Scientist: The target is VapC, a bacterial ribonuclease, and the site is a patch of helices and loops with a little strand. Our binder is a nanobody, numbered sequentially rather than by an antibody scheme.

Target: MPWLLDTNVLSELRRPRPDPRVIAFVSSCPLDELYVSTVVFAEIRFGIALVQDAALRADLNAWLENTIRPMFTGRVLDMTEDVMLRWRLLIEEGRKVGRTYSQPDLMIAATAHEHNLTLVTRNVRDFAELGLTLLNPWQ

Starting nanobody: QLQLVESGGGLVQAGGSMRLSCAASGTISRAVVGWHRQAPGKQRELVAKIGESRIYYDDSVKGRFTISRDNTKNTVYLQMNSLKVEDTAVYYCAAYVLSEGFTTYWGQGTQVTVSS

A model of the two together, with the target as the first chain:
Amino acid sequence: MPWLLDTNVLSELRRPRPDPRVIAFVSSCPLDELYVSTVVFAEIRFGIALVQDAALRADLNAWLENTIRPMFTGRVLDMTEDVMLRWRLLIEEGRKVGRTYSQPDLMIAATAHEHNLTLVTRNVRDFAELGLTLLNPWQ
Amino acid sequence: QLQLVESGGGLVQAGGSMRLSCAASGTISRAVVGWHRQAPGKQRELVAKIGESRIYYDDSVKGRFTISRDNTKNTVYLQMNSLKVEDTAVYYCAAYVLSEGFTTYWGQGTQVTVSS
């Protein structure tokens, strides 16, 4: 079963002592069945750009460039025309039920929908009622 | 601590073939293993990688290079055919694993020189 990783999963796995439940989940998966979206990469780059400590910023950039990008080459999913159409449809579905979602969340959700991926995230409530298969590895 | 040792590099004429080996000091059956290369004055680039179920090739080597893995020998191979002068580089093996997070182990590299 292929999985789409939300930003919070990647952030957890970079921590010095990641939550053992998250480690156990990811270790149970073939590493080449783990996918990320370009939206997640953009959020990681944005977060790194905000880091004031130059040494930490350099360490985080090195982690992204030397570990994450090579690991996920060929498994980074773009905002294609079909994904963008799915994203637009999800905006409309949210409007019909009076639910407000963040745009990065909807883009990630659209990616998971279009590629039939299980979305792995700590924040399952942020994706509720979008018709996704969700997994929270912290539980 | 996983250690990787590359071998098989050397001098070869354009149009020739060469096979690189990356021997790991432990099991790599759950790893993603990649070959990278760095030509003089250029940045290191991913050439090919192999996981449990997927293989990736850079466009510059598709159809010429083949990556394979023998898990019983903890070894990954890169078969390089139809070599071009622009394939000249130091080739590095890298293993991407999950242990206490995403971890990358690198070999020391092996020189491949393609002469015209």

Colleague: Every structure and outcome here is computed, and none is measured. At the start, the binder's CDR3 sets L98 against target V26 and S27, and F102 among target L10, L13, I68, M71 and F72. In CDR2, residues 52 to 54 hydrogen-bond to target D32, while K49 bonds to the target backbone at P70, M71 and T73.

Scientist: If E52R/L98Y goes into the binder, is the complex more or less stable?

Colleague: Far less stable, by prediction. In the parent sequence, E52 rests on target P30 and L98 on the helix bearing target V26. The variant cannot be placed reliably, so contacts cannot tell us whether the reversed charge or the bulkier ring is responsible.

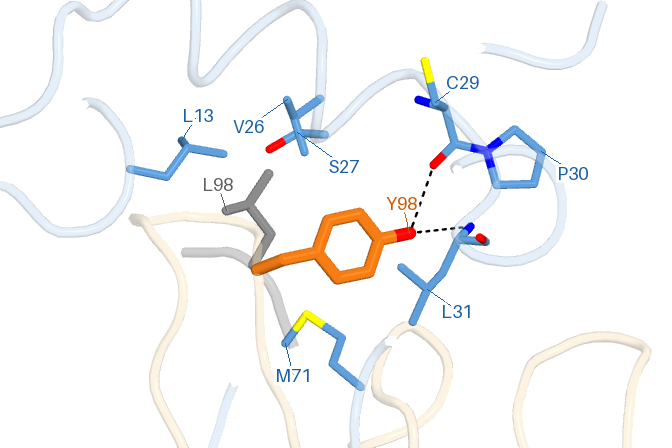
L98Y near target V26, S27 and L31, with the old side chain gray, the new one orange and target residues blue. Each close-up shows one of several predicted models, with close polar atoms joined by dashes; the text counts only contacts that most of the models share.

Scientist: Is complex formation favoured or disfavoured by S53T/G101F?

Colleague: Strongly disfavoured in the model. Binder S53 hydrogen-bonds to target D32 and E33, and G101 grazes target L13 and I23. Either larger residue might crowd its surroundings, but there is no dependable structure to check.

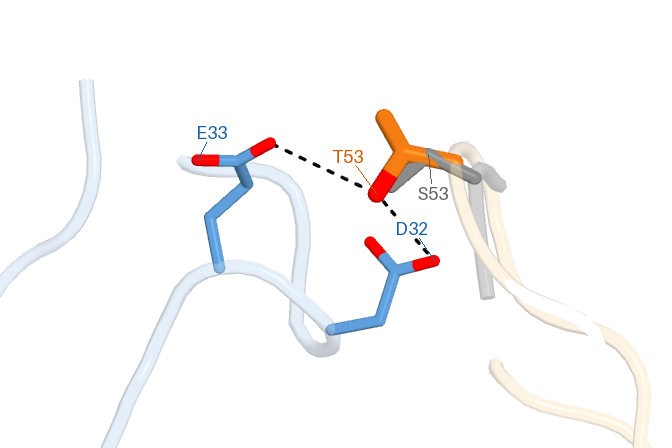
S53T beside target D32 and E33.

Scientist: For binding, is F102L/T104S an improvement or a regression?

Colleague: A predicted improvement, and it becomes the parent sequence. Leucine keeps most of the ring's hydrophobic partners, trading target F72 for W63, and its backbone gains hydrogen bonds to target L13 and W63. S104 retains the bond to target T67 and now packs there too, while binder R44 and W106 reach target N66. Smaller side chains may let the loop settle closer, though neither replacement can take the credit alone.

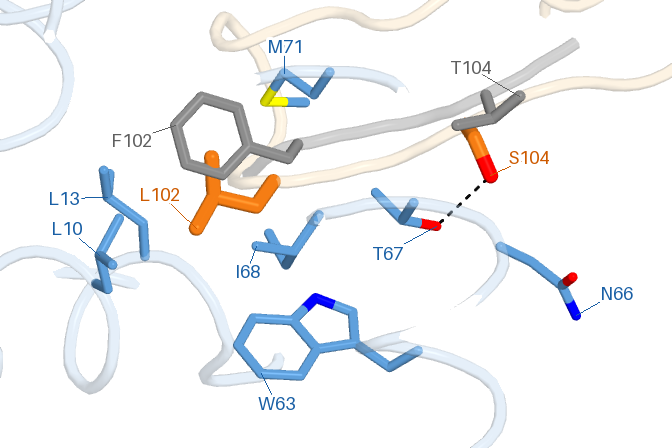
F102L/T104S with target L10, L13, W63, N66 and T67.

Scientist: Would G51D/S99P make the complex more or less stable?

Colleague: About equally stable, as computed, so neither is kept. Both original residues hardly reach the target. D51 adds a salt bridge to target R75 and P99 packs against target I23 and V26, while binder R54 loses its backbone bond to target D32. Gains and costs may cancel.

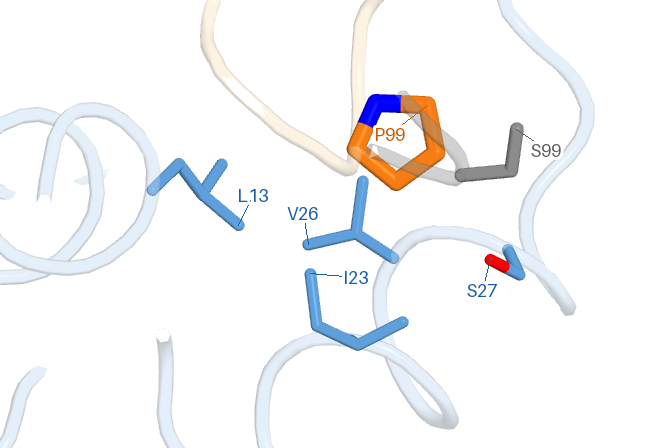
S99P beside target I23, V26 and S27.

Scientist: Does K49F/S53Y favour or disfavour complex formation?

Colleague: It is predicted to disfavour it heavily, with no reliable bound arrangement. Phenylalanine cannot supply lysine's hydrogen bonds to the target backbone, and tyrosine may not fit where serine bonds to target D32. Either could explain the result.

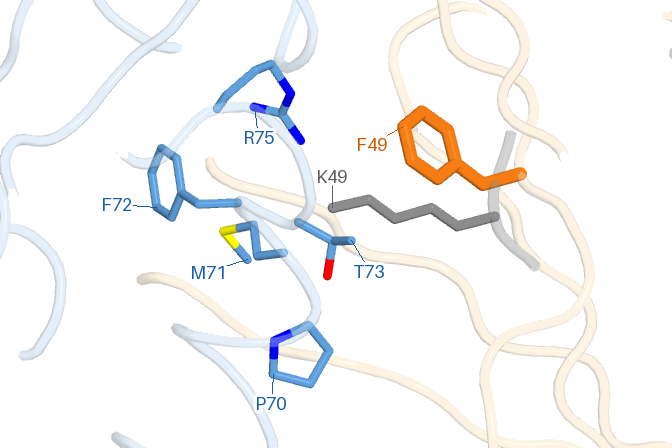
K49F near target P70, M71, T73 and R75.

Scientist: Is E52D/S104G a step forward or back from the parent sequence?

Colleague: A long step back in predicted binding. D52 bonds to the backbone of target L31 but gives up glutamate's contacts with target P30 and D32. Glycine removes the hydroxyl at 104 and the bond to target T67, and binder R44 lets go of target N66. Both shortenings plausibly contribute.

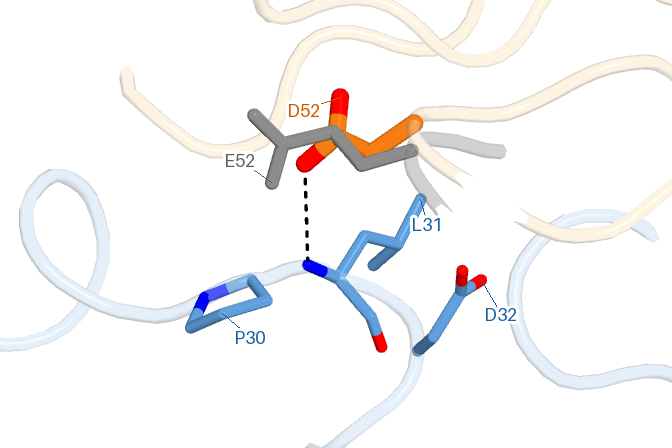
E52D beside target P30, L31 and D32.

Scientist: With S99L/L102Y, does the complex gain or lose stability?

Colleague: It loses stability in the prediction. L99 packs against target V26 and S27, where serine made little contact. Y102 reaches target R14 and bonds to the backbone of target L10, but loses the backbone bond to target L13. A large, polar-tipped ring may suit this hydrophobic pocket poorly, although the contacts alone don't settle it.

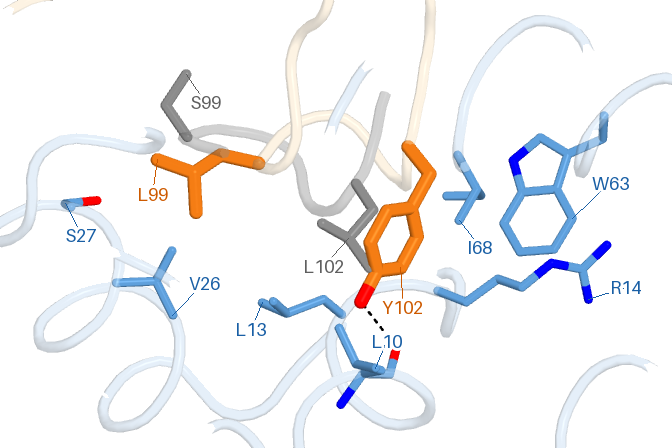
S99L/L102Y with target L10, L13, R14, V26 and S27.

Scientist: Is association favoured or disfavoured by G51Y/Y56F?

Colleague: Sharply disfavoured, the model says, and it finds no convincing placement. In the parent sequence, G51 just brushes target D32 and Y56 lies on target T73. A ring replacing glycine seems more disruptive than a lost hydroxyl, but this pair cannot separate them.

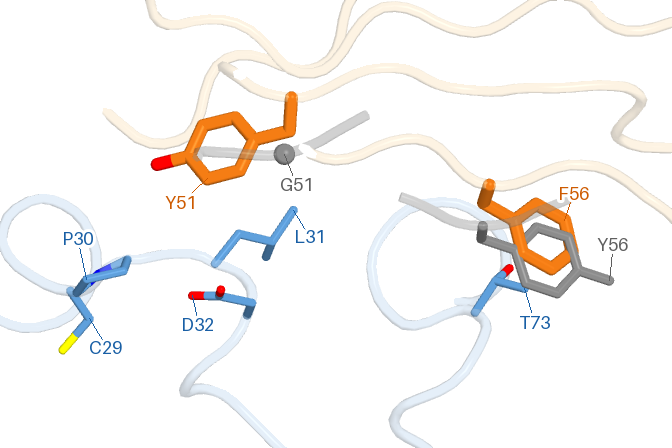
G51Y/Y56F near target P30, D32 and T73.

Scientist: Does E52I/R54Y improve binding or set it back?

Colleague: Neither; it is predicted to be on par, and the parent sequence stays. I52 preserves the packing against target P30 and the backbone bond to target D32, suggesting that charge is dispensable there. Y54 leaves arginine's partners, target D32 and Y35, for target G74 and R75, which may compensate.

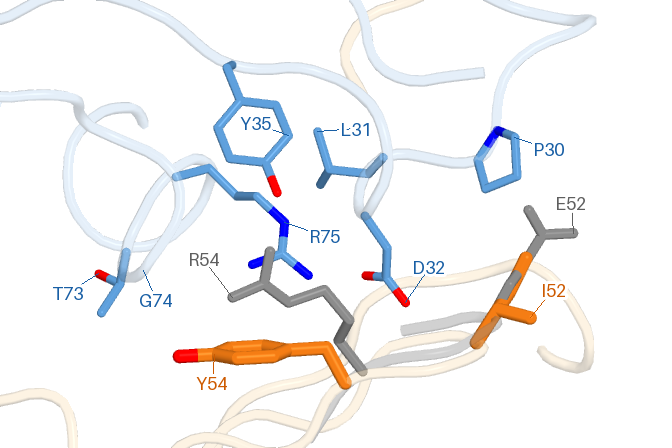
E52I/R54Y with target P30, D32, Y35, G74 and R75.

Scientist: If the binder carries E100D/T103K, is the complex more or less stable?

Colleague: About equally stable in the model, so these are not carried forward. Neither acid at 100 holds a lasting contact, and lysine at 103, like threonine, only skims target T67 and M71. That loose involvement probably explains the tolerance.

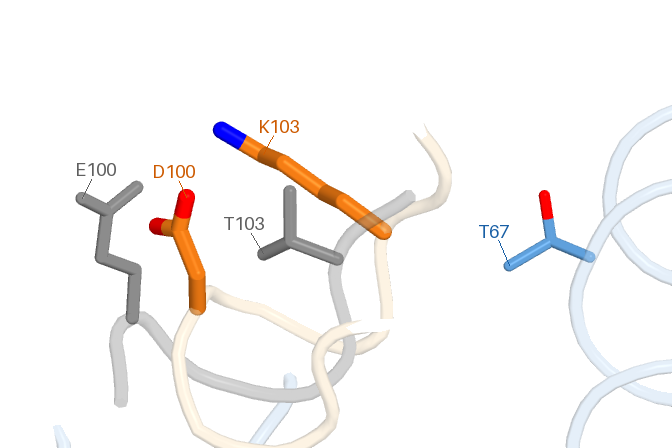
E100D/T103K with target T67.

Scientist: Does Y56F/L102M help or hinder complex formation?

Colleague: It is predicted to help, and this is the new parent sequence. F56 still lies on target T73. M102 keeps target L10, L13, W63 and I68 and adds R14, while losing target M71 and the backbone bond to L13. Flexible methionine may fit the pocket well, but its effect is not isolated. Since Y56F is tolerated here, G51Y looks the likelier cause of that earlier drop.

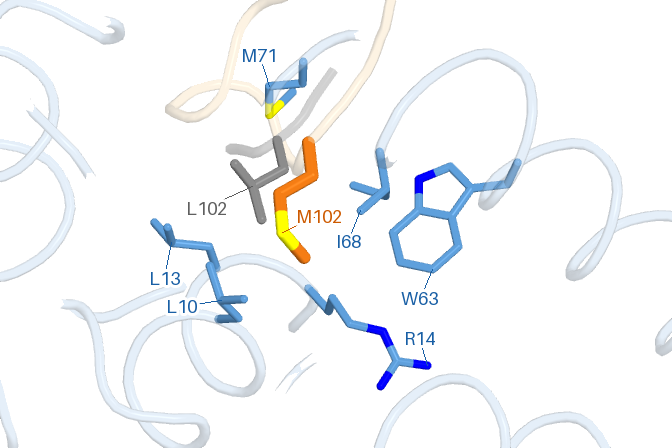
L102M among target L10, L13, R14, W63 and I68.

Scientist: Is the S53H/M102D variant an improvement or a regression?

Colleague: A large regression in computed binding. H53 keeps its backbone bond to target D32 but exchanges serine's side-chain bond for packing against target P30 and E33. D102 holds none of methionine's contacts. Burying a charge among hydrophobic residues is costly, so I suspect the aspartate most.

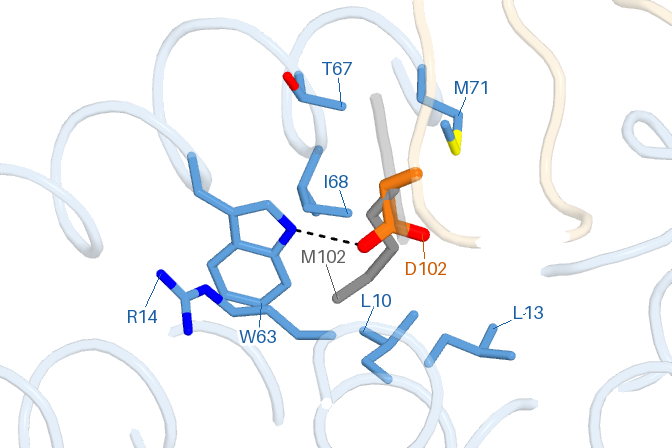
M102D near target L10, L13, W63 and I68.

Scientist: Would L98P/G101S stabilize or destabilize the complex?

Colleague: It is expected to destabilize it greatly. Proline retains target V26 and L31 but loses leucine's reach to L13 and M71, while S101, like glycine, makes only glancing contact. Binder M102 also loses target L10, R14 and its bond to W63. Both replacements restrict the backbone, which may distort the loop.

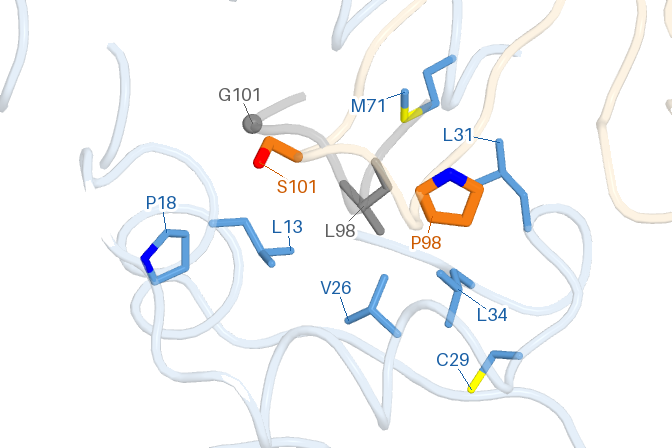
L98P/G101S with target L13, P18, V26, L31 and M71.

Scientist: Is complex formation favoured or disfavoured by E52Q/M102F?

Colleague: Neither, by prediction, so the parent sequence stands. Glutamine reproduces glutamate's contacts with target P30 and D32. Phenylalanine gives up target R14 and W63 but picks up V26, L34, M71 and F72, apparently a comparable way to fill the pocket in this setting.

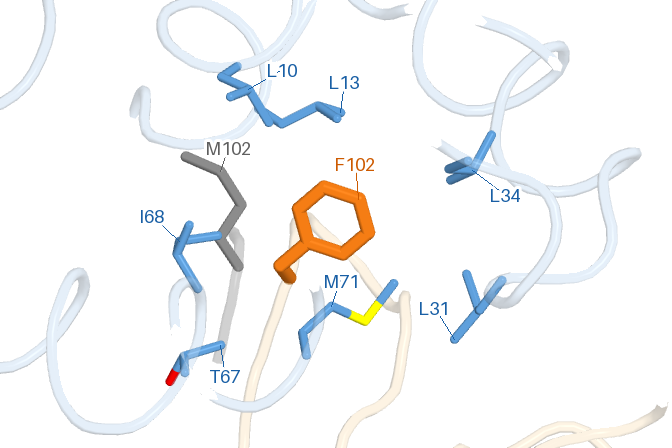
M102F among target L10, L13, L34, I68 and M71.

Scientist: For binding, is F56Y/E100G better or worse than the parent sequence?

Colleague: Better, as modelled, and both replacements are kept. The restored Y56 touches target G74 as well as T73. Glutamate at 100 had no steady partner, whereas glycine lightly approaches target P18 and I23. Binder L98 shifts from target L13 and L31 to I23 and S27, and binder R30 regains a bond to the backbone of target C29. Glycine may ease the loop's turn, though the two effects are not separated.

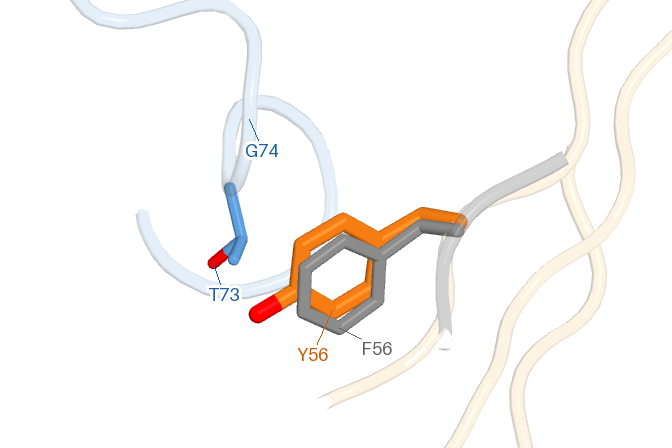
F56Y beside target T73 and G74.

Scientist: Which design comes out best overall?

Colleague: That last variant, whose predicted binding is far better than the start's, with a confidently modelled interface. Its net replacements are E100G/F102M/T104S.

Its sequence is: QLQLVESGGGLVQAGGSMRLSCAASGTISRAVVGWHRQAPGKQRELVAKIGESRIYYDDSVKGRFTISRDNTKNTVYLQMNSLKVEDTAVYYCAAYVLSGGMTSYWGQGTQVTVSS

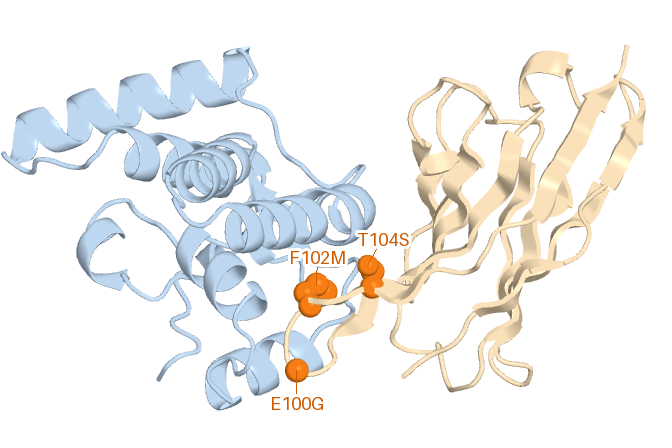
The final complex, with the target pale blue, the binder pale orange and side chains that differ from the start as orange spheres.

Scientist: So what does this target want from a binder?

Colleague: The predictions favour a hydrophobic side chain at binder 102, in the pocket around target L13, I68 and M71. Methionine, leucine and phenylalanine all serve, while variants carrying tyrosine or especially aspartate fare worse. Around it, they favour leucine at 98, glycines at 100 and 101, and serine at 104 to bond with target T67.

In CDR2, they favour K49 bonding to the target backbone, a small S53 beside target D32, and an aromatic ring at 56 on target T73. Binder 52 accepts glutamate, glutamine or isoleucine, which all preserve contact with target P30 and D32.

They argue against arginine or aspartate at binder 52, rings at 49, 51 or 101, larger residues at 53, tyrosine or proline at 98, and glycine at 104. Because the replacements come in pairs, each of those warnings remains an inference.